# Fitting a minibinder to a SnoaL-like domain

The surface covered here belongs to a bacterial SnoaL-like domain-containing protein. It combines helices bearing acidic and hydrophobic side chains with nearby loops and a little strand. The helical, 79-residue minibinder meets it with its first two helices.

The target sequence is: MTPFDDPQAELAWMFLQSLCEGGDLDEGFALLSNDFTYWSIVTRTELDKKTFRRAVERRKQVFEVNIELIRCVNEGETVVVEGHCDGVSADRTRYDSPFVCIFETRDGMIISLREYSDTQSLAEVYPVACATPGRC

The starting binder is: NKEEKKLKKQFKSSIRLLEALVFRARNTPKGDEEHIEIKKIIKRRMKKLKKLYKKLKDKDSKDKKQFKEIKKAVAEVLQ

Predicted complex (target, then binder):
């Protein structure tokens, strides 16, 4: 199933594209509910909408990414997006990771995102994202 | 050609995005700061859509209808 066959899947994909190179964060974040939450396997912590946006902005200062869709499956208000993400940092270190994003939707908005990706690949280009707070 | 196919894809994506934003605006109280912000985003995306539409050489009847309909919906939300 592609995002174009289902409105909720398309909503999820449009949001993911907004986080990528050339994406407009204002447009993407307008698709999120006010009580939106983000969770990532990388940090294993839950972020609110404001904190998540700042994390995306910081990541974009380090490297930009592009994504390709592998498949999308949805059931009811849950959308699962499998894709592949790649990017290159300013020092030419390459990020290359498959990912799975699980979205919950409600009333035409995204209310949560859980992201699963390769933490080792990310640590090579953006070690701050993989660091445990208070540990060095 | 590859450029025209890319432009058509961008046009269709912009239509879908504007539809989502218009829906959000219609379901957000007009007095809310969020509604004001959504309208700003809609205005900006509508400008991009108009540029894409102008660049498209191979507009079929479906493209023309979609553009006309979203332009009307945007105008209603922004008034």
């Amino acid at each position: 199933m592609t995002p174009f066959d289902d409105p909720q899947a398309e909503l999820a994909w449009m949001f993911l594209q907004s986080l990528c190179e050339g994406g407009d964060l204002d447009e993407g974040f307008a698709l999120l509910s006010n009580d939106f939450t983000y969770w990532s396997i990388v940090t294993r912590t839950e972020l609110d909408k404001k904190t998540f946006r700042r994390a995306v902005e910081r990541r974009k200062q380090v490297f930009e990414v592009n994504i390709e869709l592998i498949r999308c499956v949805n059931e009811g208000e849950t959308v699962v997006v499998e894709g592949h993400c790649d990017g290159v940092s300013a020092d030419r270190t390459r990020y290359d990771s498959p990912f799975v994003c699980i979205f919950e939707t409600r009333d035409g908005m995204i209310i949560s995102l859980r992201e699963y990706s390769d933490t080792q690949s990310l640590a090579e280009v953006y070690p701050v994202a993989c660091a445990t707070p208070g540990r060095c | 050609n590859k450029e025209e196919k890319k432009l058509k894809k961008q046009f269709k994506s912009s239509i879908r995005l504007l539809e989502a934003l218009v829906f959000r605006a219609r379901n957000t109280p007009k007095g809310d700061e969020e509604h004001i912000e959504i309208k700003k985003i809609i205005k900006r995306r509508m400008k991009k859509l108009k540029k894409l539409y102008k660049k498209l050489k191979d507009k079929d009847s479906k493209d023309k209808k979609q553009f006309k309909e979203i332009k009307k919906a945007v105008a209603e939300v922004l008034q």

All structures and binding outcomes here are computed, not measured. Each design is made from, and compared with, the baseline, meaning the best design so far. Residues belong to the binder unless marked as the target's.

## The two contacting helices

Arg16 forms a salt bridge with the target's Glu10, Phe23 grazes its Asp107, and Arg44 pairs with its Asp24 and Asp26. What verdict would you give Arg16→Glu, Phe23→Glu and Arg44→Phe together? Very unfavourable: predicted binding falls sharply, and no reliable placement emerges. Trading two positive charges for two negative ones probably suits this acidic surface poorly.

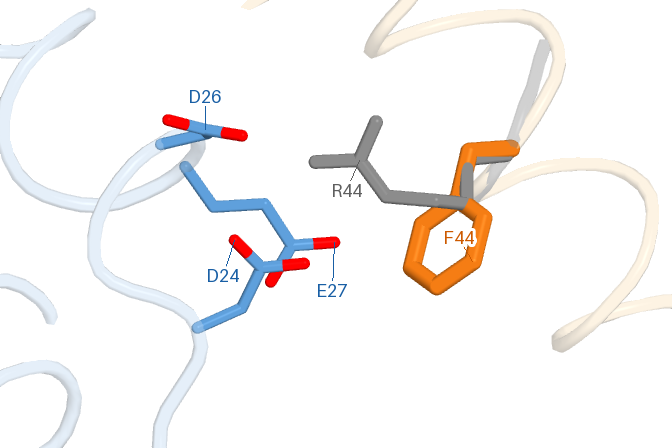
Arg44→Phe overlaid on the earlier pose near the target's Asp24, Asp26 and Glu27, with the old side chain gray, the new one orange and target residues blue. Here and below, any dashes link polar atoms that lie close in one sampled model; the text follows the consensus of the predictions, so the two can differ.

Leu21 only brushes the target's Glu27 and Ala30, while Lys12 and Asn27 make no lasting contact. Are Lys12→Tyr, Leu21→Phe and Asn27→Gln likely to harm binding? No, they are predicted to help, and all three enter the baseline. Phe21 rests against the target's Glu27, Ala30 and Leu31, although Leu17 loses touch with that glutamate. Tyr12 and Gln27 add no steady contacts, so the larger ring is a plausible but unisolated cause.

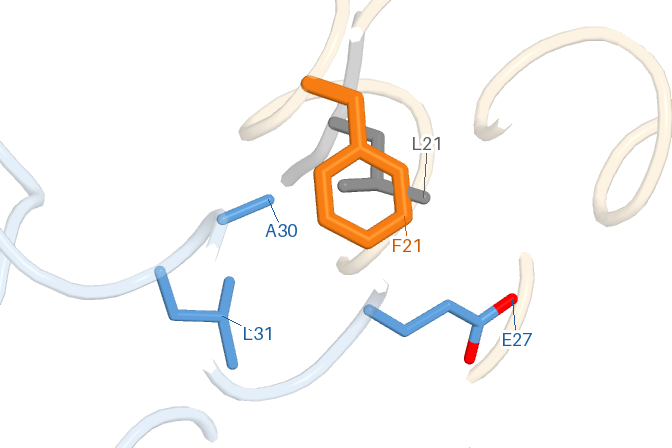
Leu21→Phe beside the target's Glu27, Ala30 and Leu31.

Ile41, on the second helix, lies against the target's Asp26 and Glu27. Would Ile41→Ala tighten or loosen the grip? Loosen it greatly, the prediction says. Alanine reaches only the glutamate, and Arg24 loses a hydrogen bond to the target's Asn34. A new salt bridge from Lys48 to the target's Glu27 does not compensate. Isoleucine's bulk probably helps seat this helix.

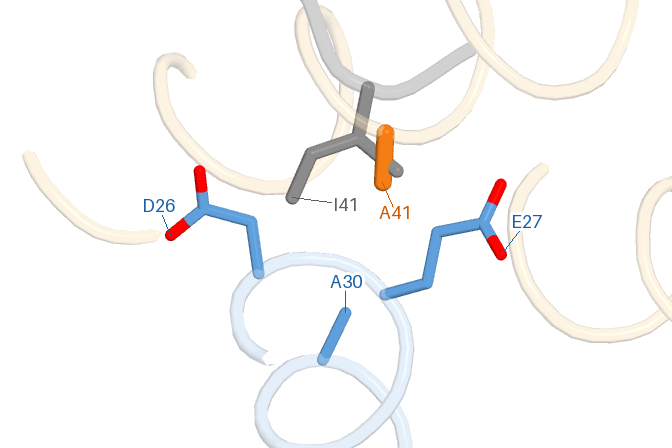
Ile41→Ala with the target's Asp26, Glu27 and Ala30.

Leu17 touches the target's Met14 and Leu31, and Arg45 pairs with its Glu27. Arg24 hydrogen-bonds to the target's Asn34 and the backbone of its Ala30 and Leu32. How would you judge Leu17→Thr, Arg24→Ser and Arg45→Tyr? Strongly unfavourable for predicted binding. The binder finds no dependable position, perhaps because hydrophobic bulk, hydrogen bonds and a salt bridge are removed at once.

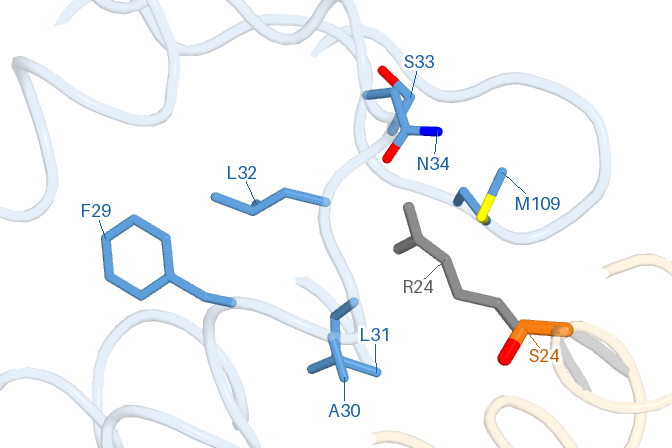
Arg24→Ser overlaid on the earlier pose near the target's Ala30, Leu32 and Asn34.

## Around the target's Glu10, Met14 and Leu31

In the baseline, Arg16 leans on the target's Glu10. Is Arg16→Glu alone likely to be harmful? Yes, it is predicted to be very harmful, leaving the binding mode unresolved. Repulsion between the two glutamates is the likely reason, and this swap could by itself account for the first design's result.

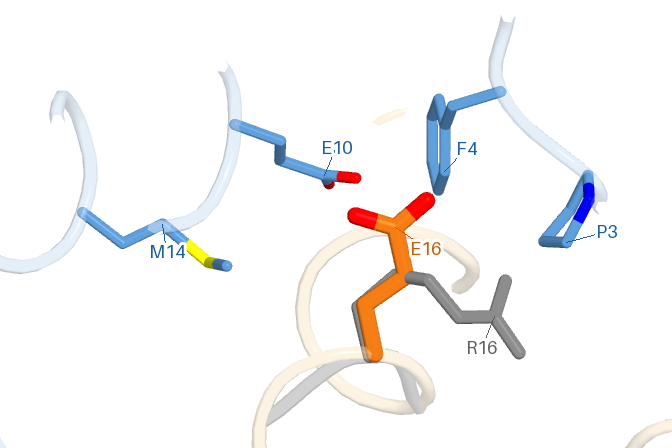
Arg16→Glu overlaid on the earlier pose near the target's Glu10 and Met14.

Arg16 meets the target's Glu10, Phe21 covers its Glu27, Ala30 and Leu31, and Arg45 pairs with its Glu27. Would Arg16→Pro, Phe21→Val and Arg45→Asn strengthen or weaken the hold? The modelled hold is much weaker, with no trustworthy pose. Proline tends to break helices and asparagine cannot form a salt bridge, so several causes are possible.

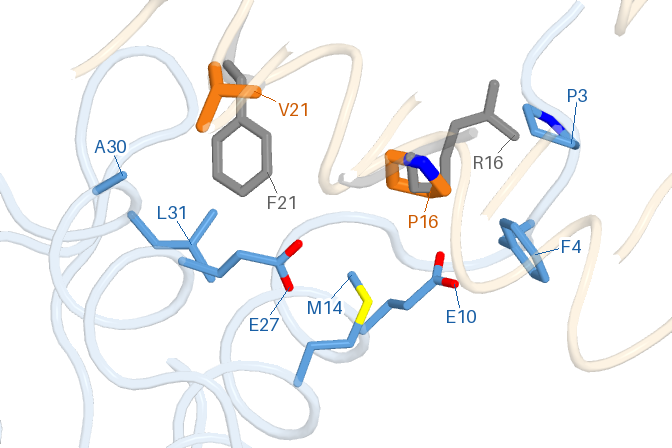
Arg16→Pro and Phe21→Val overlaid on the earlier pose near the target's Glu10, Glu27 and Leu31.

Beside Arg16 and its contact with the target's Glu10, Leu17 touches the target's Met14 and Leu31. Farther off, Glu34 hydrogen-bonds to the target's Asn34. What is your verdict on Arg16→Glu, Leu17→Asp and Glu34→His? Unfavourable, with a large predicted loss. The binder shifts pose: Glu16 skims the target's Met1 and Asp17 holds nothing. His34 hydrogen-bonds to the backbone of the target's Leu32 and touches its Ser33 and Met109. The two added acids probably drive the loss.

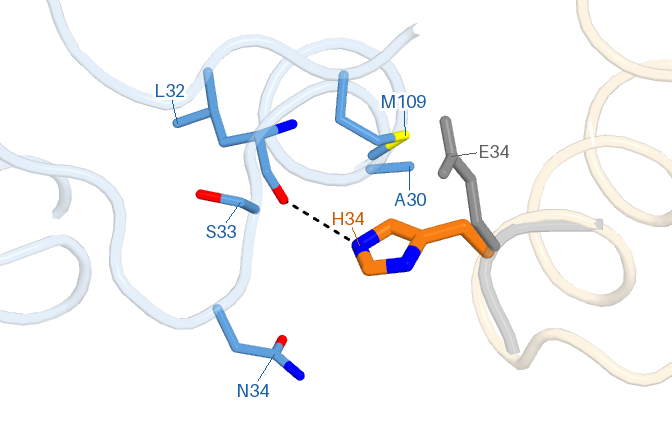
Glu34→His, with the old binder overlaid on the new pose, near the target's Leu32, Ser33 and Met109.

Phe21 covers the target's Glu27, Ala30 and Leu31, Phe23 grazes its Asp107, and Arg24 bonds to its Ala30, Leu32 and Asn34. Are Phe21→Leu, Phe23→Tyr and Arg24→Asn likely to hurt? Yes, predicted binding drops. Tyr23 gains a hydrogen bond to the backbone of the target's Asp107, but Leu21 makes only slight contact, and Asn24 keeps just the bond to Ala30 of the three. The losses may outweigh the gain in this combination.

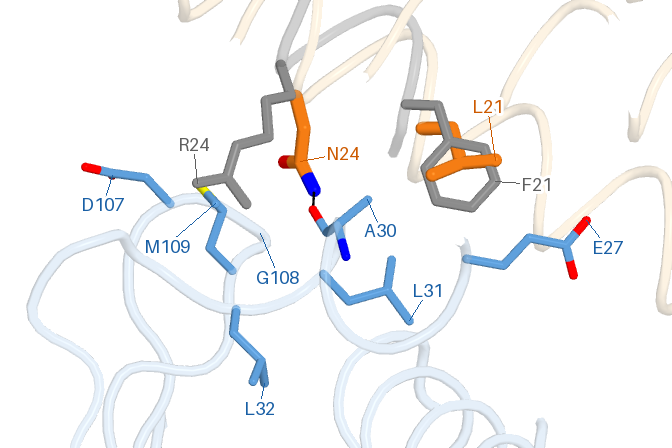
Arg24→Asn and Phe21→Leu with the target's Glu27, Ala30, Leu32 and Met109.

Leu17 sits against the target's Met14 and Leu31, Phe23 near its Asp107, and Glu34 at its Asn34. Would Leu17→Tyr, Phe23→Met and Glu34→Lys tighten or loosen the grip? They are expected to loosen it badly, and no convincing complex forms. Tyrosine may crowd the leucine's site, though the charge reversal at position 34 could also matter.

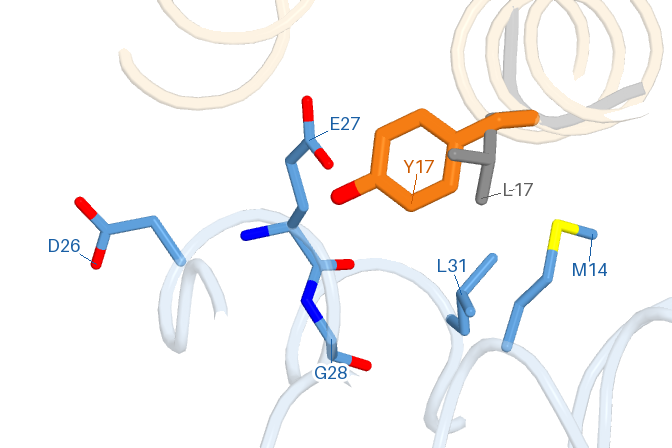
Leu17→Tyr overlaid on the earlier pose near the target's Met14, Glu27 and Leu31.

Leu17 and Glu34 have those same partners, while Gln66, on the third helix, has none. How would you rate Leu17→Ile, Glu34→Lys and Gln66→Arg? Very unfavourable: computed binding plunges and the placement is uncertain. Isoleucine branches closer to the backbone and may fit poorly, but Lys34 is present again, so the blame cannot be assigned.

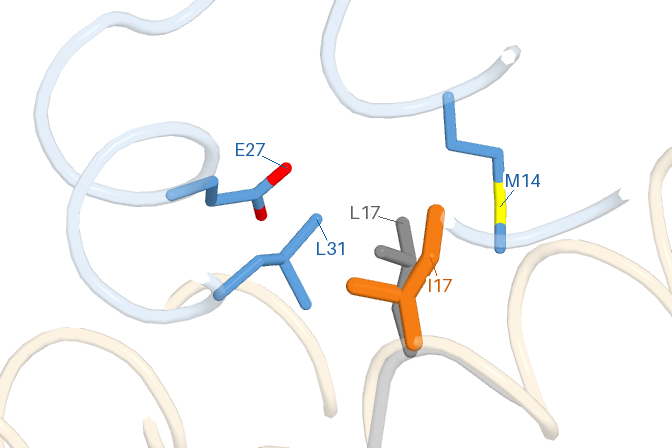
Leu17→Ile overlaid on the earlier pose near the target's Met14, Glu27 and Leu31.

Arg16 still rests on the target's Glu10. Is Arg16→Asn likely to be harmful? No, it is predicted to be beneficial, and it joins the baseline. Asn16 hydrogen-bonds to the target's Glu10 and Pro7 backbone, and touches its Pro7 and Leu11. Ser13 and Ala20 now reach the target's Met14 and Leu11 respectively, although Arg44 loses its salt bridge to the target's Asp26. A short, neutral hydrogen-bond donor may let the helix settle closer.

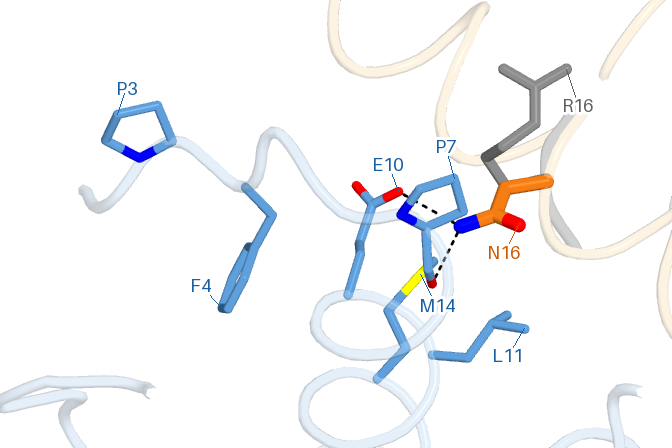
Arg16→Asn with the target's Pro7, Glu10 and Leu11.

## Along the first helix to the target's Asp107 and Met109

Asn16 now bonds to the target's Pro7 and Glu10, Leu17 touches its Met14 and Leu31, and Gln27 brushes its Met109. Would Asn16→Gly, Leu17→Tyr and Gln27→Leu firm up or relax the grip? The prediction is a far looser grip, without a settled pose. Glycine gives up side-chain hydrogen bonds and destabilises helices, while tyrosine may again be too bulky.

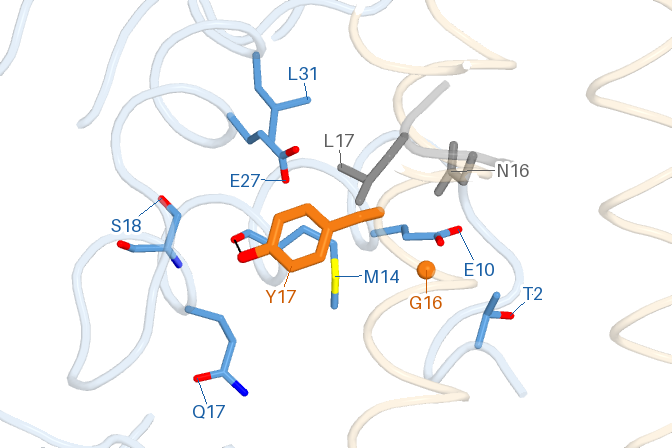
Leu17→Tyr and Asn16→Gly with the target's Glu10, Met14 and Leu31.

Ala20 touches the target's Leu11, Arg24 bonds to its Ala30, Leu32 and Asn34, and Gln27 lies near its Met109. What verdict do Ala20→Gly, Arg24→Trp and Gln27→Lys deserve? Unfavourable, as predicted binding falls steeply and no credible arrangement appears. Glycine may weaken the helix, and the rigid tryptophan may not fit where a flexible arginine did.

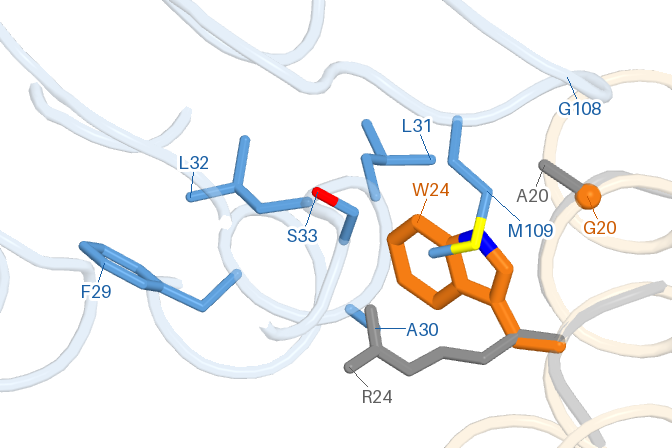
Arg24→Trp and Ala20→Gly overlaid on the earlier pose near the target's Ala30, Leu31 and Met109.

Asn1 has no steady partner, Asn16 bonds to the target's Pro7 and Glu10, and Phe23 now lies against its Asp107 and Met109. Are Asn1→Ser, Asn16→Lys and Phe23→His likely to do damage? Yes, severe damage is predicted, and the binder cannot be placed reliably. Two contacting residues change together, and the contacts do not reveal which matters.

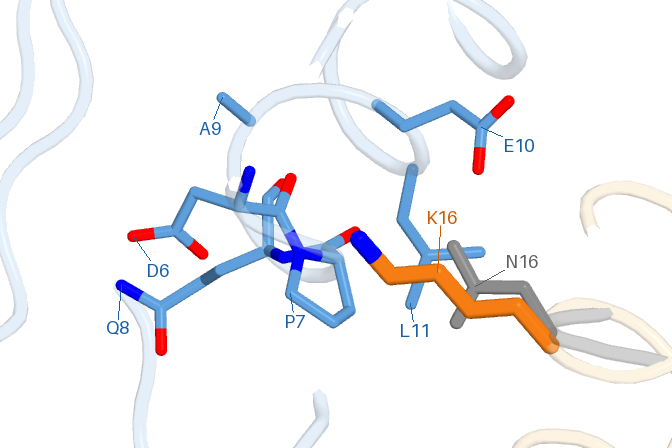
Asn16→Lys overlaid on the earlier pose near the target's Pro7, Glu10 and Leu11.

Phe21 covers the target's Glu27, Ala30 and Leu31, and Phe23 its Asp107 and Met109. Arg24 keeps its three hydrogen bonds but lies near the target's like-charged Lys49. Would Phe21→Leu, Phe23→Asn and Arg24→Ala tighten or loosen the grip? Tighten it, by prediction, and all three enter the baseline.

Leu21 touches the target's Glu27 and Ala24 its Met109, while Asn23 and Gln27 both hydrogen-bond to its Asp107 backbone. Arg44 regains the target's Asp26, though Ser13 loses its contacts and Asn16 its bond to the target's Pro7. Smaller side chains and relief from the like charge may allow a better seating. Leu21 and a shortened residue 24 also appeared in designs that fared worse, so the combination seems to matter.

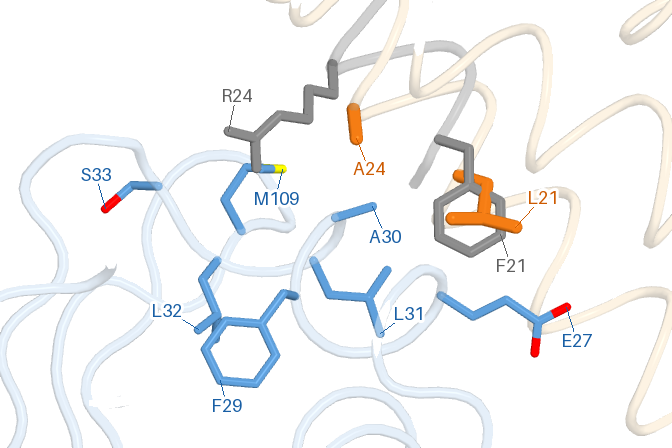
Arg24→Ala and Phe21→Leu with the target's Glu27, Ala30 and Met109.

## The hydrophobic middle and the periphery

Leu17 now touches the target's Met14 and Glu27, Ala20 skims its Leu11, Met14 and Leu31, and Ile41 lies on its Asp26 and Glu27. How would you judge Leu17→Val, Ala20→Val and Ile41→Asn? Highly unfavourable for modelled binding, with no clear pose. The valines may fit the central patch poorly, and losing Ile41 was already costly alone.

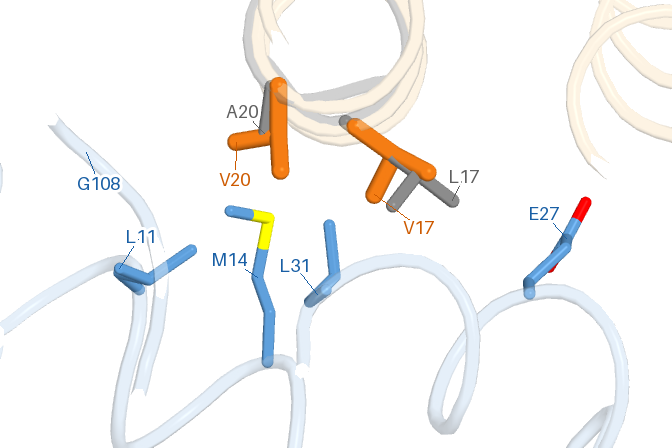
Leu17→Val and Ala20→Val overlaid on the earlier pose near the target's Leu11, Met14 and Leu31.

Asn16 touches and hydrogen-bonds to the target's Glu10. Is Asn16→Lys alone likely to be harmful? No, it is predicted to be about neutral, and the baseline keeps asparagine. Lysine loses the hydrogen bond but still touches the glutamate, where its opposite charge may compensate. Its earlier poor showing therefore probably depended on the accompanying swaps or the older baseline.

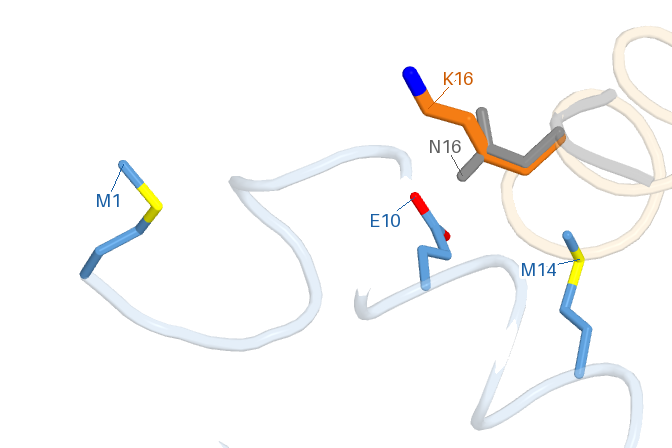
Asn16→Lys with the target's Met1, Glu10 and Met14.

Ala73, on the third helix, makes no lasting contact with the target. Would Ala73→Ser tighten or loosen the grip? Probably neither: predicted binding is about level, and the baseline stays. Serine makes no contact either, as expected of a small change away from the interface.

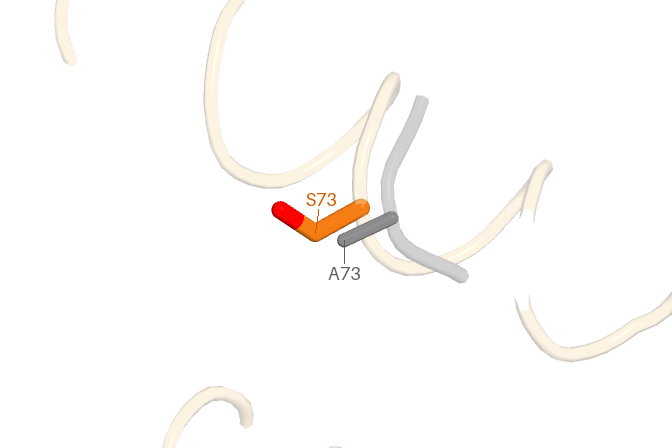
Ala73→Ser, with no target residue close enough to be drawn.

## What the target wants

The best design overall carries Lys12→Tyr, Arg16→Asn, Phe23→Asn, Arg24→Ala and Asn27→Gln, with position 21 back at leucine. It is predicted to bind far better than the start, through a confidently modelled interface.

Its sequence is: NKEEKKLKKQFYSSINLLEALVNAARQTPKGDEEHIEIKKIIKRRMKKLKKLYKKLKDKDSKDKKQFKEIKKAVAEVLQ

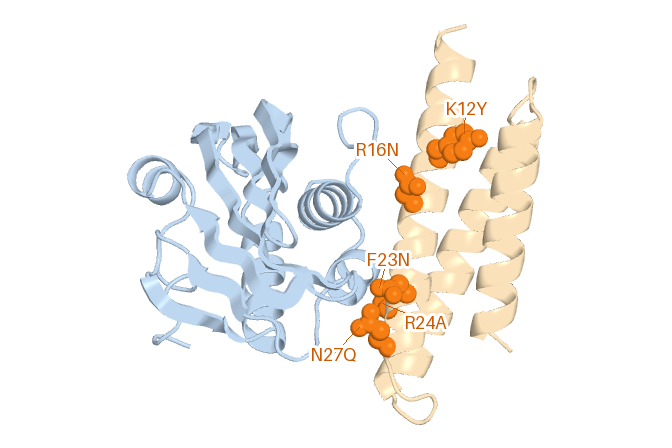
The final complex, with the target pale blue, the binder pale orange and side chains that differ from the start as orange spheres.

On the first helix, the predictions favor asparagine at 16, facing the target's Glu10, with lysine about as good in the final setting. They favor keeping Leu17 against the target's Met14 and Glu27, although it was never swapped alone. Leu21, Asn23 and Ala24 are favored as a set, with Ala24 against the target's Met109 and the amides of Asn23 and Gln27 bonding to its Asp107 backbone.

On the second helix, they favor a bulky hydrophobic residue, Ile41, over the target's Asp26 and Glu27. The best design also keeps Arg44 and Arg45 paired with those acids, and Glu34 bonded to the target's Asn34.

The predictions argue most clearly against glutamate at 16 and alanine at 41. Less directly, they discourage proline or glycine in the contacting stretch of the first helix, replacing Leu17, and removing the arginines that face the acidic patch.